Researcher: Which surface of the target does this binder cover?

Modeller: A mostly helical patch on actin-related protein 2/3 complex subunit 5, from Bdelloidea. Aromatic and aliphatic side chains lie there alongside polar and acidic ones.

Researcher: Here is the target sequence: MSNQMDDRDDDLSTNVVEPDENEWKRLIDDMKYVNALEYVLQNAPVRAKDPEKKKKAATMALSTMMKIKLNDIASAVNSIPIPLRDTLMKYVYKGFESPKDYSSSALLTWHEKVLAVTGLGSIVRVLTDRRTV

And here is the starting minibinder, 68 residues long: PSLFEMAVEALTKYKAQARRAGNERMISQVSDLQVELLREYMSLTDEEGERLSYSILDRLERVVAENN

Folding the sequences together gives this model.
Amino acid sequence: MSNQMDDRDDDLSTNVVEPDENEWKRLIDDMKYVNALEYVLQNAPVRAKDPEKKKKAATMALSTMMKIKLNDIASAVNSIPIPLRDTLMKYVYKGFESPKDYSSSALLTWHEKVLAVTGLGSIVRVLTDRRTV
Amino acid sequence: PSLFEMAVEALTKYKAQARRAGNERMISQVSDLQVELLREYMSLTDEEGERLSYSILDRLERVVAENN
């Protein structure tokens, strides 16, 4: 008797990537904010259809971005691997949608530093990419 | 480039110029335009986004003129 239908998680689980809150919290508790941000970016639920998964990951990313001191943002951006920088910019734009929660001044600094290393092409890609955060 | 891209590029340029001149009022004015553009654009139709971008560029021209 084979009951392995419930063990085939590759079709559904590969479409629902999201950051593990416990791993993220561990990095935050260790004050490793750039590592925590990179972790969320690597696991951003860009293919998830569930808006609550997207919102939870955005809260992790944006709250982490707010913990990074303004003077450290350029260094943080340079530390983020090139393939993740478009995802980072997507979260910057997401943050502007919630100005009560996230400092617009900090988000402008993030936007400026990302733009400095990616150029205008990142903006085009972020605005036209159907895989959203 | 799209009107949005032109607006982002122009805002970036004049903010850098204002910083080099130490012009705090102009930095604040350009920053306010940046926040408005970046906050609103993502939720707009193509036509609404084009109108916003045009308005931002027009208002930036006035900010530049006022600050010589």
């Amino acid at each position: 008797m084979s009951n392995q239908m419930d063990d085939r998680d590759d079709d559904l689980s590969t479409n629902v990537v999201e950051p593990d809150e416990n791993e993220w919290k561990r990095l935050i508790d260790d004050m490793k904010y750039v590592n925590a941000l990179e972790y969320v970016l690597q696991n951003a639920p860009v293919r998830a259809k569930d808006p609550e998964k997207k919102k939870k990951a955005a809260t992790m990313a944006l709250s982490t971005m707010m913990k990074i001191k303004l003077n450290d943002i350029a260094s943080a951006v340079n530390s983020i691997p090139i393939p993740l920088r478009d995802t980072l910019m997507k979260y910057v734009y997401k943050g502007f949608e919630s100005p009560k929660d996230y400092s617009s001044s900090a988000l402008l600094t993030w936007h400026e530093k990302v733009l400095a290393v990616t150029g205008l092409g990142s903006i085009v890609r972020v605005l036209t990419d159907r895989r959203t955060v | 480039p799209s009107l949005f891209e032109m607006a982002v590029e122009a805002l970036t340029k004049y903010k850098a110029q204002a910083r080099r001149a130490g012009n705090e009022r102009m930095i604040s004015q350009v920053s306010d335009l940046q926040v408005e553009l970046l906050r609103e654009y993502m939720s707009l139709t193509d036509e609404e986004g084009e109108r916003l971008s045009y308005s931002i560029l027009d208002r930036l021209e006035r900010v530049v003129a006022e600050n010589n």

How should I read the comparisons?

Modeller: All the structures are computed, so every effect on binding is a prediction and not a measurement. Each candidate carries one mutation and is compared with the baseline, the best design so far.

Researcher: What happens with R to L at position 19, in the binder's first helix?

Modeller: Computed binding goes down. The binder's R19 forms a salt bridge with the target's E112, and leucine has no charge to offer that glutamate. Losing the pair is a likely cause, though the candidate's placement is too uncertain to say what leucine touches.

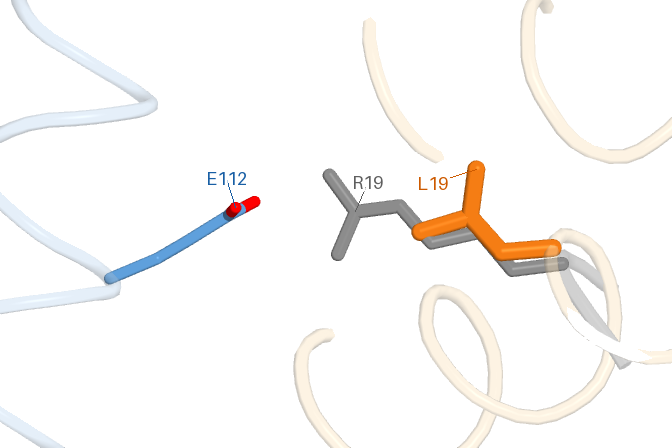
R to L at binder position 19, near target E112, with the old side chain gray, the new one orange and target residues blue. Throughout, dashed lines are the polar contacts of just the one model drawn; the description keeps to bonds found in a majority of the models.

Researcher: And M to Q at position 42, in the second helix?

Modeller: That is predicted to be tolerated, with no clear gain, so the baseline keeps methionine. M42 rests against the target's Y93 and L127. Glutamine stays against Y93 and hydrogen bonds to its backbone, but gives up L127. Elsewhere, binder V8 loses target I123, and binder R39 loses target P99. The new bond may roughly offset the lost packing.

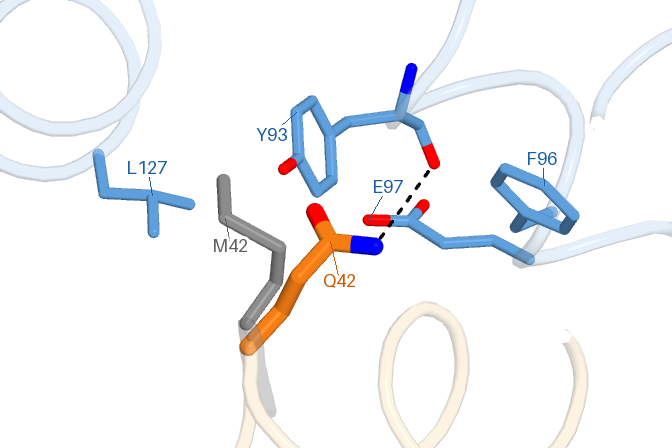
M to Q at binder position 42, with target Y93, F96, E97 and L127.

Researcher: What about R to L at position 39, on the same helix?

Modeller: The candidate comes out behind in the prediction. R39 lies against the target's F96 and P99, a reminder that arginine can pack as well as carry charge. Its reach or its polar tip may matter here, but the leucine version has no reliable modelled position to confirm that.

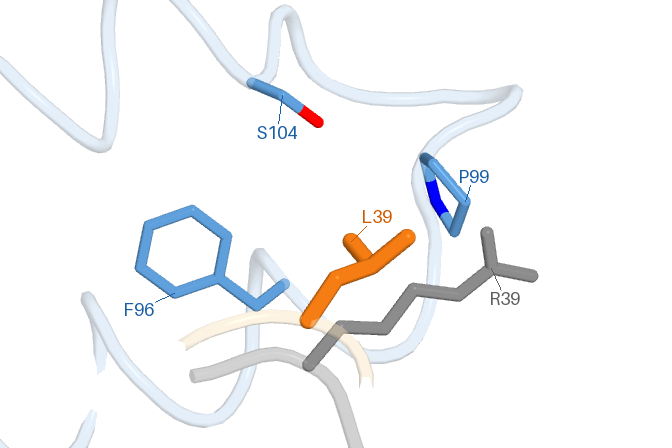
R to L at binder position 39, with target F96, P99 and S104.

Researcher: How does V to D at position 8 fare?

Modeller: It is predicted to be very damaging. V8, in the first helix, makes a nonpolar contact with the target's I123. With aspartate, the binder cannot be placed with confidence. Presumably it is costly to strip water from a carboxylate and set it against hydrocarbon.

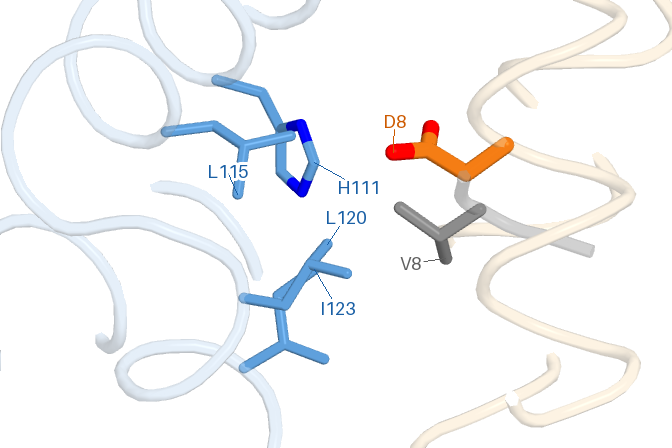
V to D at binder position 8, with target H111, L115, L120 and I123.

Researcher: What does Y to I at position 41 do?

Modeller: The modelled interface improves greatly, and this candidate becomes the baseline. From the second helix, tyrosine touches the target's L127. Isoleucine keeps that contact and also meets the target's Y93. A compact, branched hydrocarbon seems to fit these neighbours better than a long ring with a hydroxyl, so a smaller residue can gain a partner.

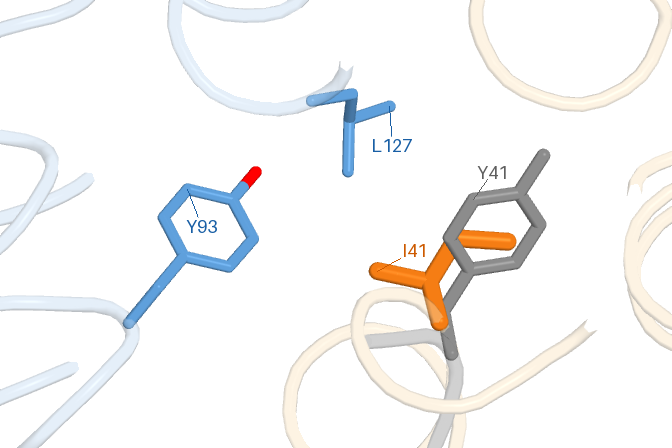
Y to I at binder position 41, with target Y93 and L127.

Researcher: With I41 in place, what about L to S at position 38?

Modeller: This is expected to be a much weaker binder. L38, in the second helix, sits against the rings of the target's Y93, F96 and H111. Serine is small and polar and probably leaves that space unfilled, although the prediction settles on no dependable arrangement for the complex.

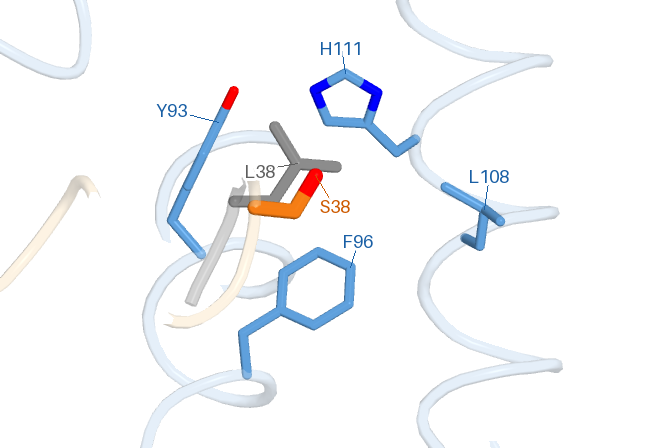
L to S at binder position 38, with target Y93, F96, L108 and H111.

Researcher: And L to V at position 38?

Modeller: Computed binding goes down sharply. Valine still touches the target's Y93, F96 and H111, but other contacts shift. Binder V35 loses target L108, and binder I41 loses target Y93, while binder E5 gains target L120 and binder K15 forms a salt bridge with target E112. The shorter side chain may make the helices settle differently, with a poorer fit overall.

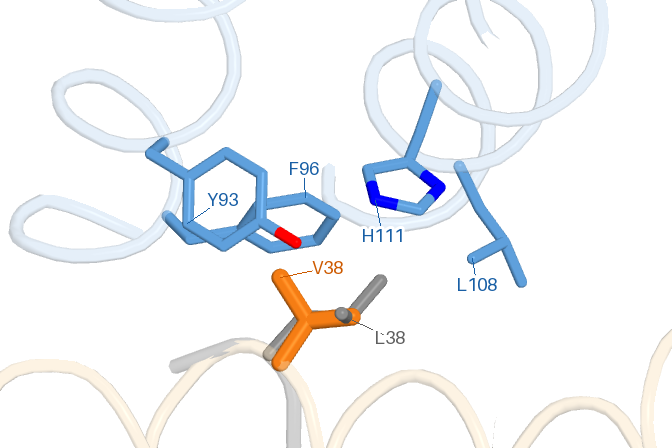
L to V at binder position 38, with target Y93, F96, L108 and H111.

Researcher: What comes of R to W at position 39?

Modeller: The modelled interface deteriorates badly. Tryptophan donates a hydrogen bond to the backbone of the target's F96, but arginine's packing against F96 and P99 is gone. A rigid ring system may be unable to follow this surface as a flexible chain does.

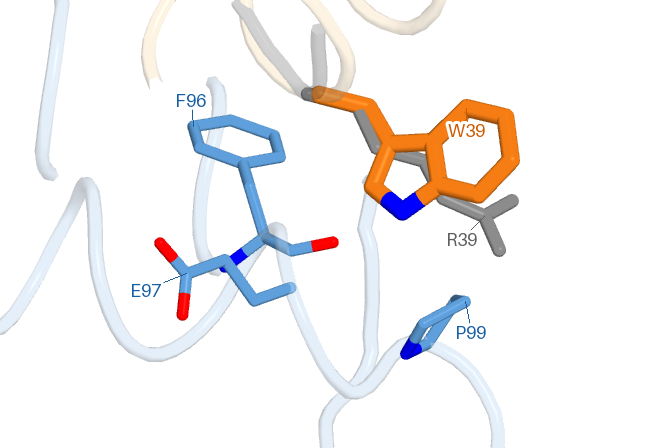
R to W at binder position 39, with target F96, E97 and P99.

Researcher: How about K to T at position 15, in the first helix?

Modeller: It is predicted to be damaging. K15 only grazes the target's L108, and threonine makes no lasting contact. So faint a touch explains little, but lysine's positive charge may be useful near the target's E112, with which it pairs in the V38 candidate.

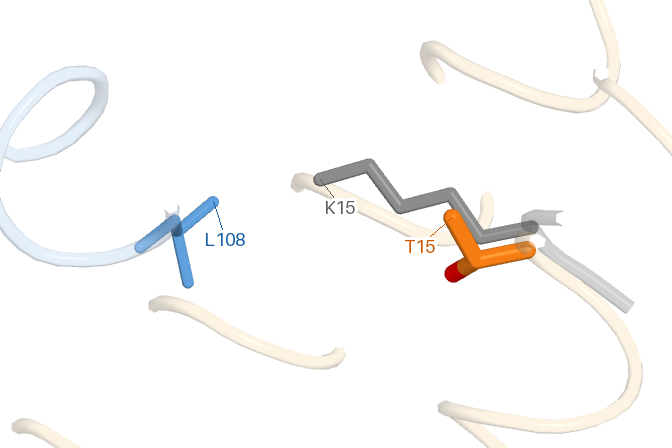
K to T at binder position 15, with target L108.

Researcher: And V to S at position 8?

Modeller: That comes out far behind in the prediction. Valine's contact with the target's I123 gives way to a complex whose geometry is uncertain. Since serine is neutral, aspartate's charge is unlikely to be the whole problem at this position. Both mutations remove a nonpolar side chain, which is probably what I123 needs.

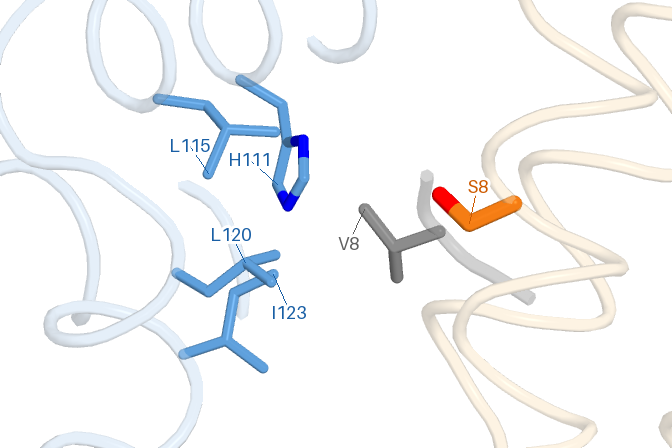
V to S at binder position 8, with target H111, L115, L120 and I123.

Researcher: What about E to R at position 40, in the second helix?

Modeller: The mutation is predicted to be advantageous, and R40 joins I41 in the baseline. Neither glutamate nor arginine touches the target consistently, so the contacts do not explain the gain. Reversing the charge might alter longer-range electrostatics or the binder's own helix, but that is conjecture.

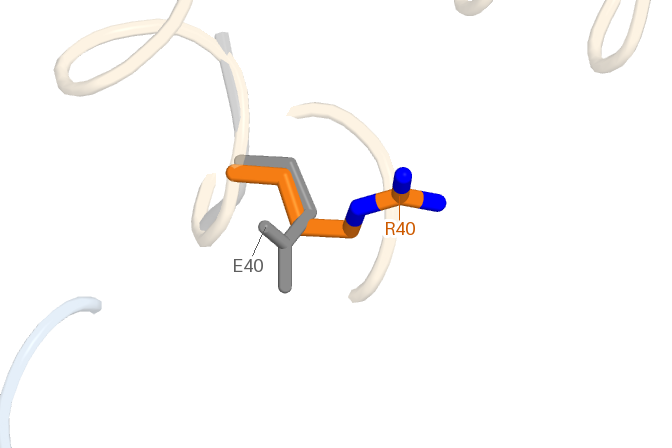
E to R at binder position 40, with no target residue close enough to be drawn.

Researcher: On that baseline, what does K to F at position 15 do?

Modeller: Computed binding goes down a long way. Lysine's light touch on the target's L108 disappears, and the ring finds no steady partner. The binder apparently trades away a charge for hydrophobic bulk that it cannot use here.

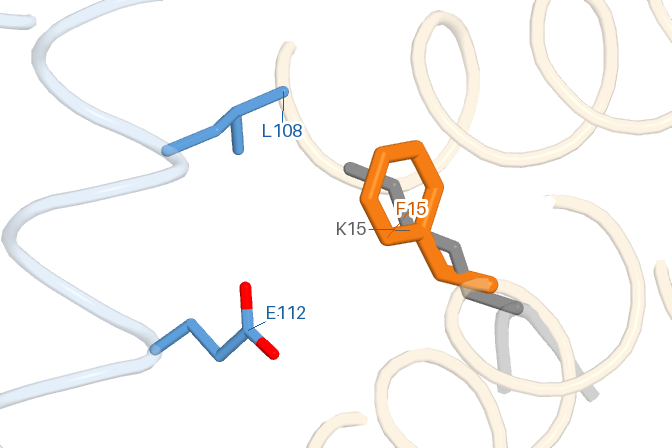
K to F at binder position 15, with target L108 and E112.

Researcher: And L to Y at position 38?

Modeller: It is predicted to be severely damaging. Leucine nestles against the target's Y93, F96 and H111, whereas the tyrosine candidate has no trustworthy placement. One possibility is that the hydroxyl reaches too far, or is buried without a hydrogen-bonding partner.

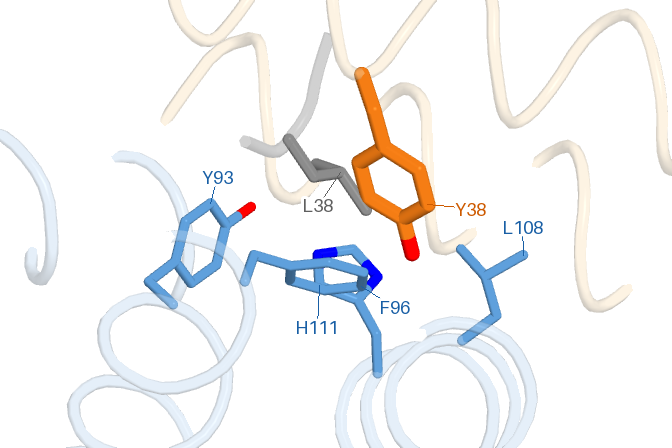
L to Y at binder position 38, laid onto the earlier design's pose, with target Y93, F96, L108 and H111.

Researcher: How does R to F at position 39 compare?

Modeller: This candidate is expected to be a far weaker binder. Phenylalanine keeps arginine's partners, the target's F96 and P99, and adds E97, so the contacts alone do not account for the drop. Like leucine and tryptophan, it lacks a positive charge, which may be favorable near the acidic E97, although no salt bridge appears there.

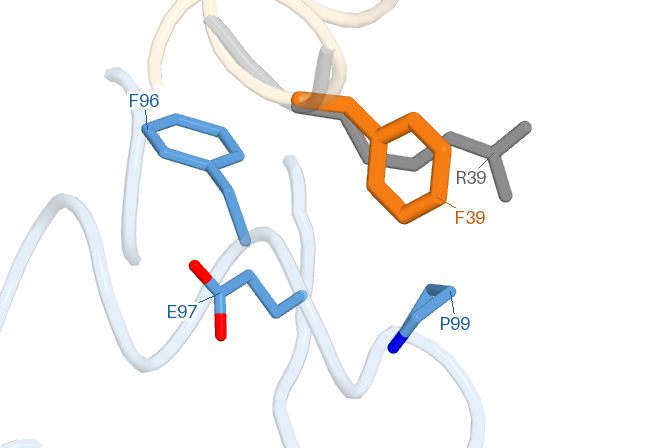
R to F at binder position 39, with target F96, E97 and P99.

Researcher: What happens with K to V at position 15?

Modeller: The modelled interface deteriorates. Valine loses lysine's glancing contact with the target's L108 and gains nothing stable. With polar, aromatic and aliphatic replacements all behind, lysine's charge or flexible reach looks like the useful feature.

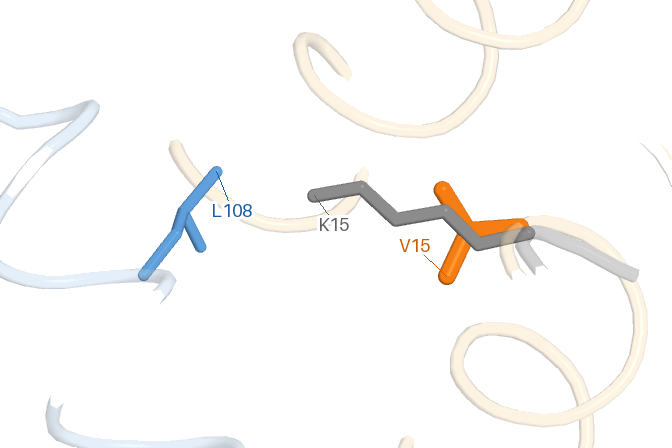
K to V at binder position 15, with target L108.

Researcher: And L to F at position 38?

Modeller: Computed binding goes up, and F38 is carried into the baseline. Phenylalanine retains leucine's contacts with the target's Y93, F96 and H111 and extends to L108. The ring plausibly fills this aromatic site more completely. Tyrosine differs only by its hydroxyl, which points to that group, more than the ring, as its difficulty.

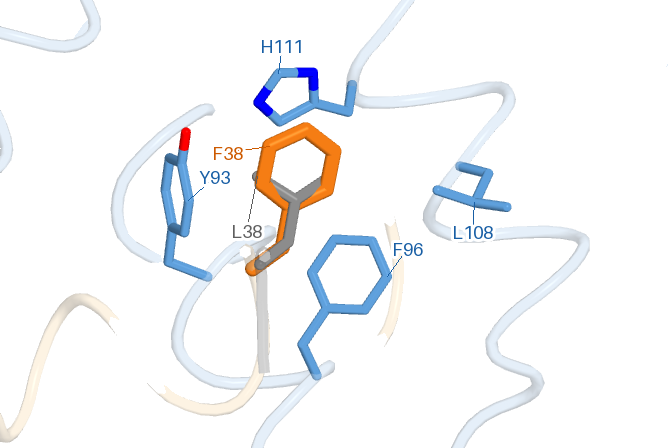
L to F at binder position 38, with target Y93, F96, L108 and H111.

Researcher: What about S to L at position 31, in the second helix?

Modeller: It comes out far behind in the prediction, so serine stays. S31 just brushes the target's L108, while leucine packs against it. That closer contact does not explain the loss. Crowding is possible, since binder Q34, V35 and F38 already lean on the same residue.

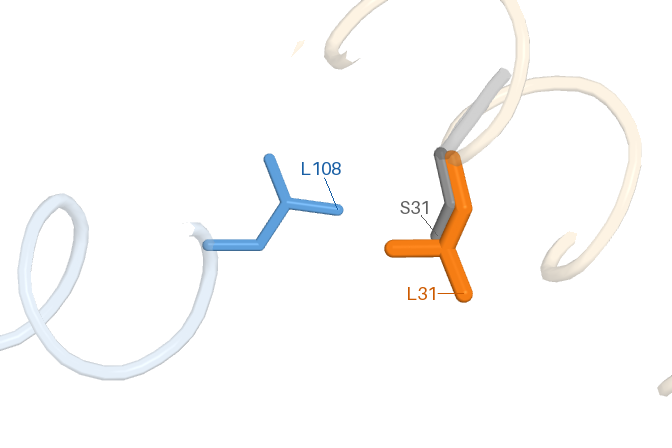
S to L at binder position 31, with target L108.

Researcher: Which design is best overall?

Modeller: The one combining Y to I at position 41, E to R at position 40 and L to F at position 38. It is expected to be a much stronger binder than the starting design, and its interface is modelled with confidence.

Its sequence is: PSLFEMAVEALTKYKAQARRAGNERMISQVSDLQVELFRRIMSLTDEEGERLSYSILDRLERVVAENN

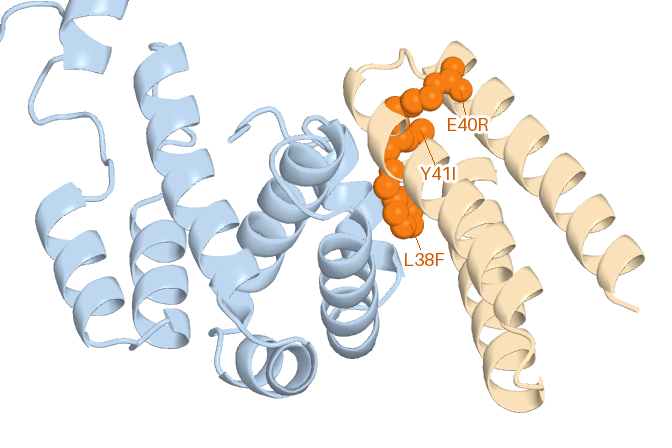
The whole final complex, with the target pale blue, the binder pale orange and the side chains that differ from the start as orange spheres.

Researcher: So what does this target want from a binder?

Modeller: The predictions favor closely fitted nonpolar side chains on the binder's second helix. Position 38 does best with phenylalanine against the target's Y93, F96, L108 and H111, and position 41 with isoleucine against Y93 and L127. Binder M42 adjoins them on the target's Y93, V126 and L127, though glutamine is tolerated there in the starting design.

On the first helix, the predictions favor nonpolar V8 against the target's I123. Binder F4 also covers target Y93, I123 and L127, while binder E5 and E9 touch target V124 and L120 respectively. No candidate varies F4, E5, E9, Q34 or V35, so their preferences remain open.

Around this core, the predictions favor long, positively charged side chains on the binder: R19 paired with the target's E112, R39 against the target's F96, and K15 and R40, whose benefit has no clear explanation in direct contacts.

They disfavor small polar residues at binder position 8, smaller side chains or tyrosine at 38, leucine at 31, and hydrophobic replacements at 15, 19 and 39. Adding a contact is not enough to raise computed binding, which appears to depend on how well the side chain's shape and charge suit its place.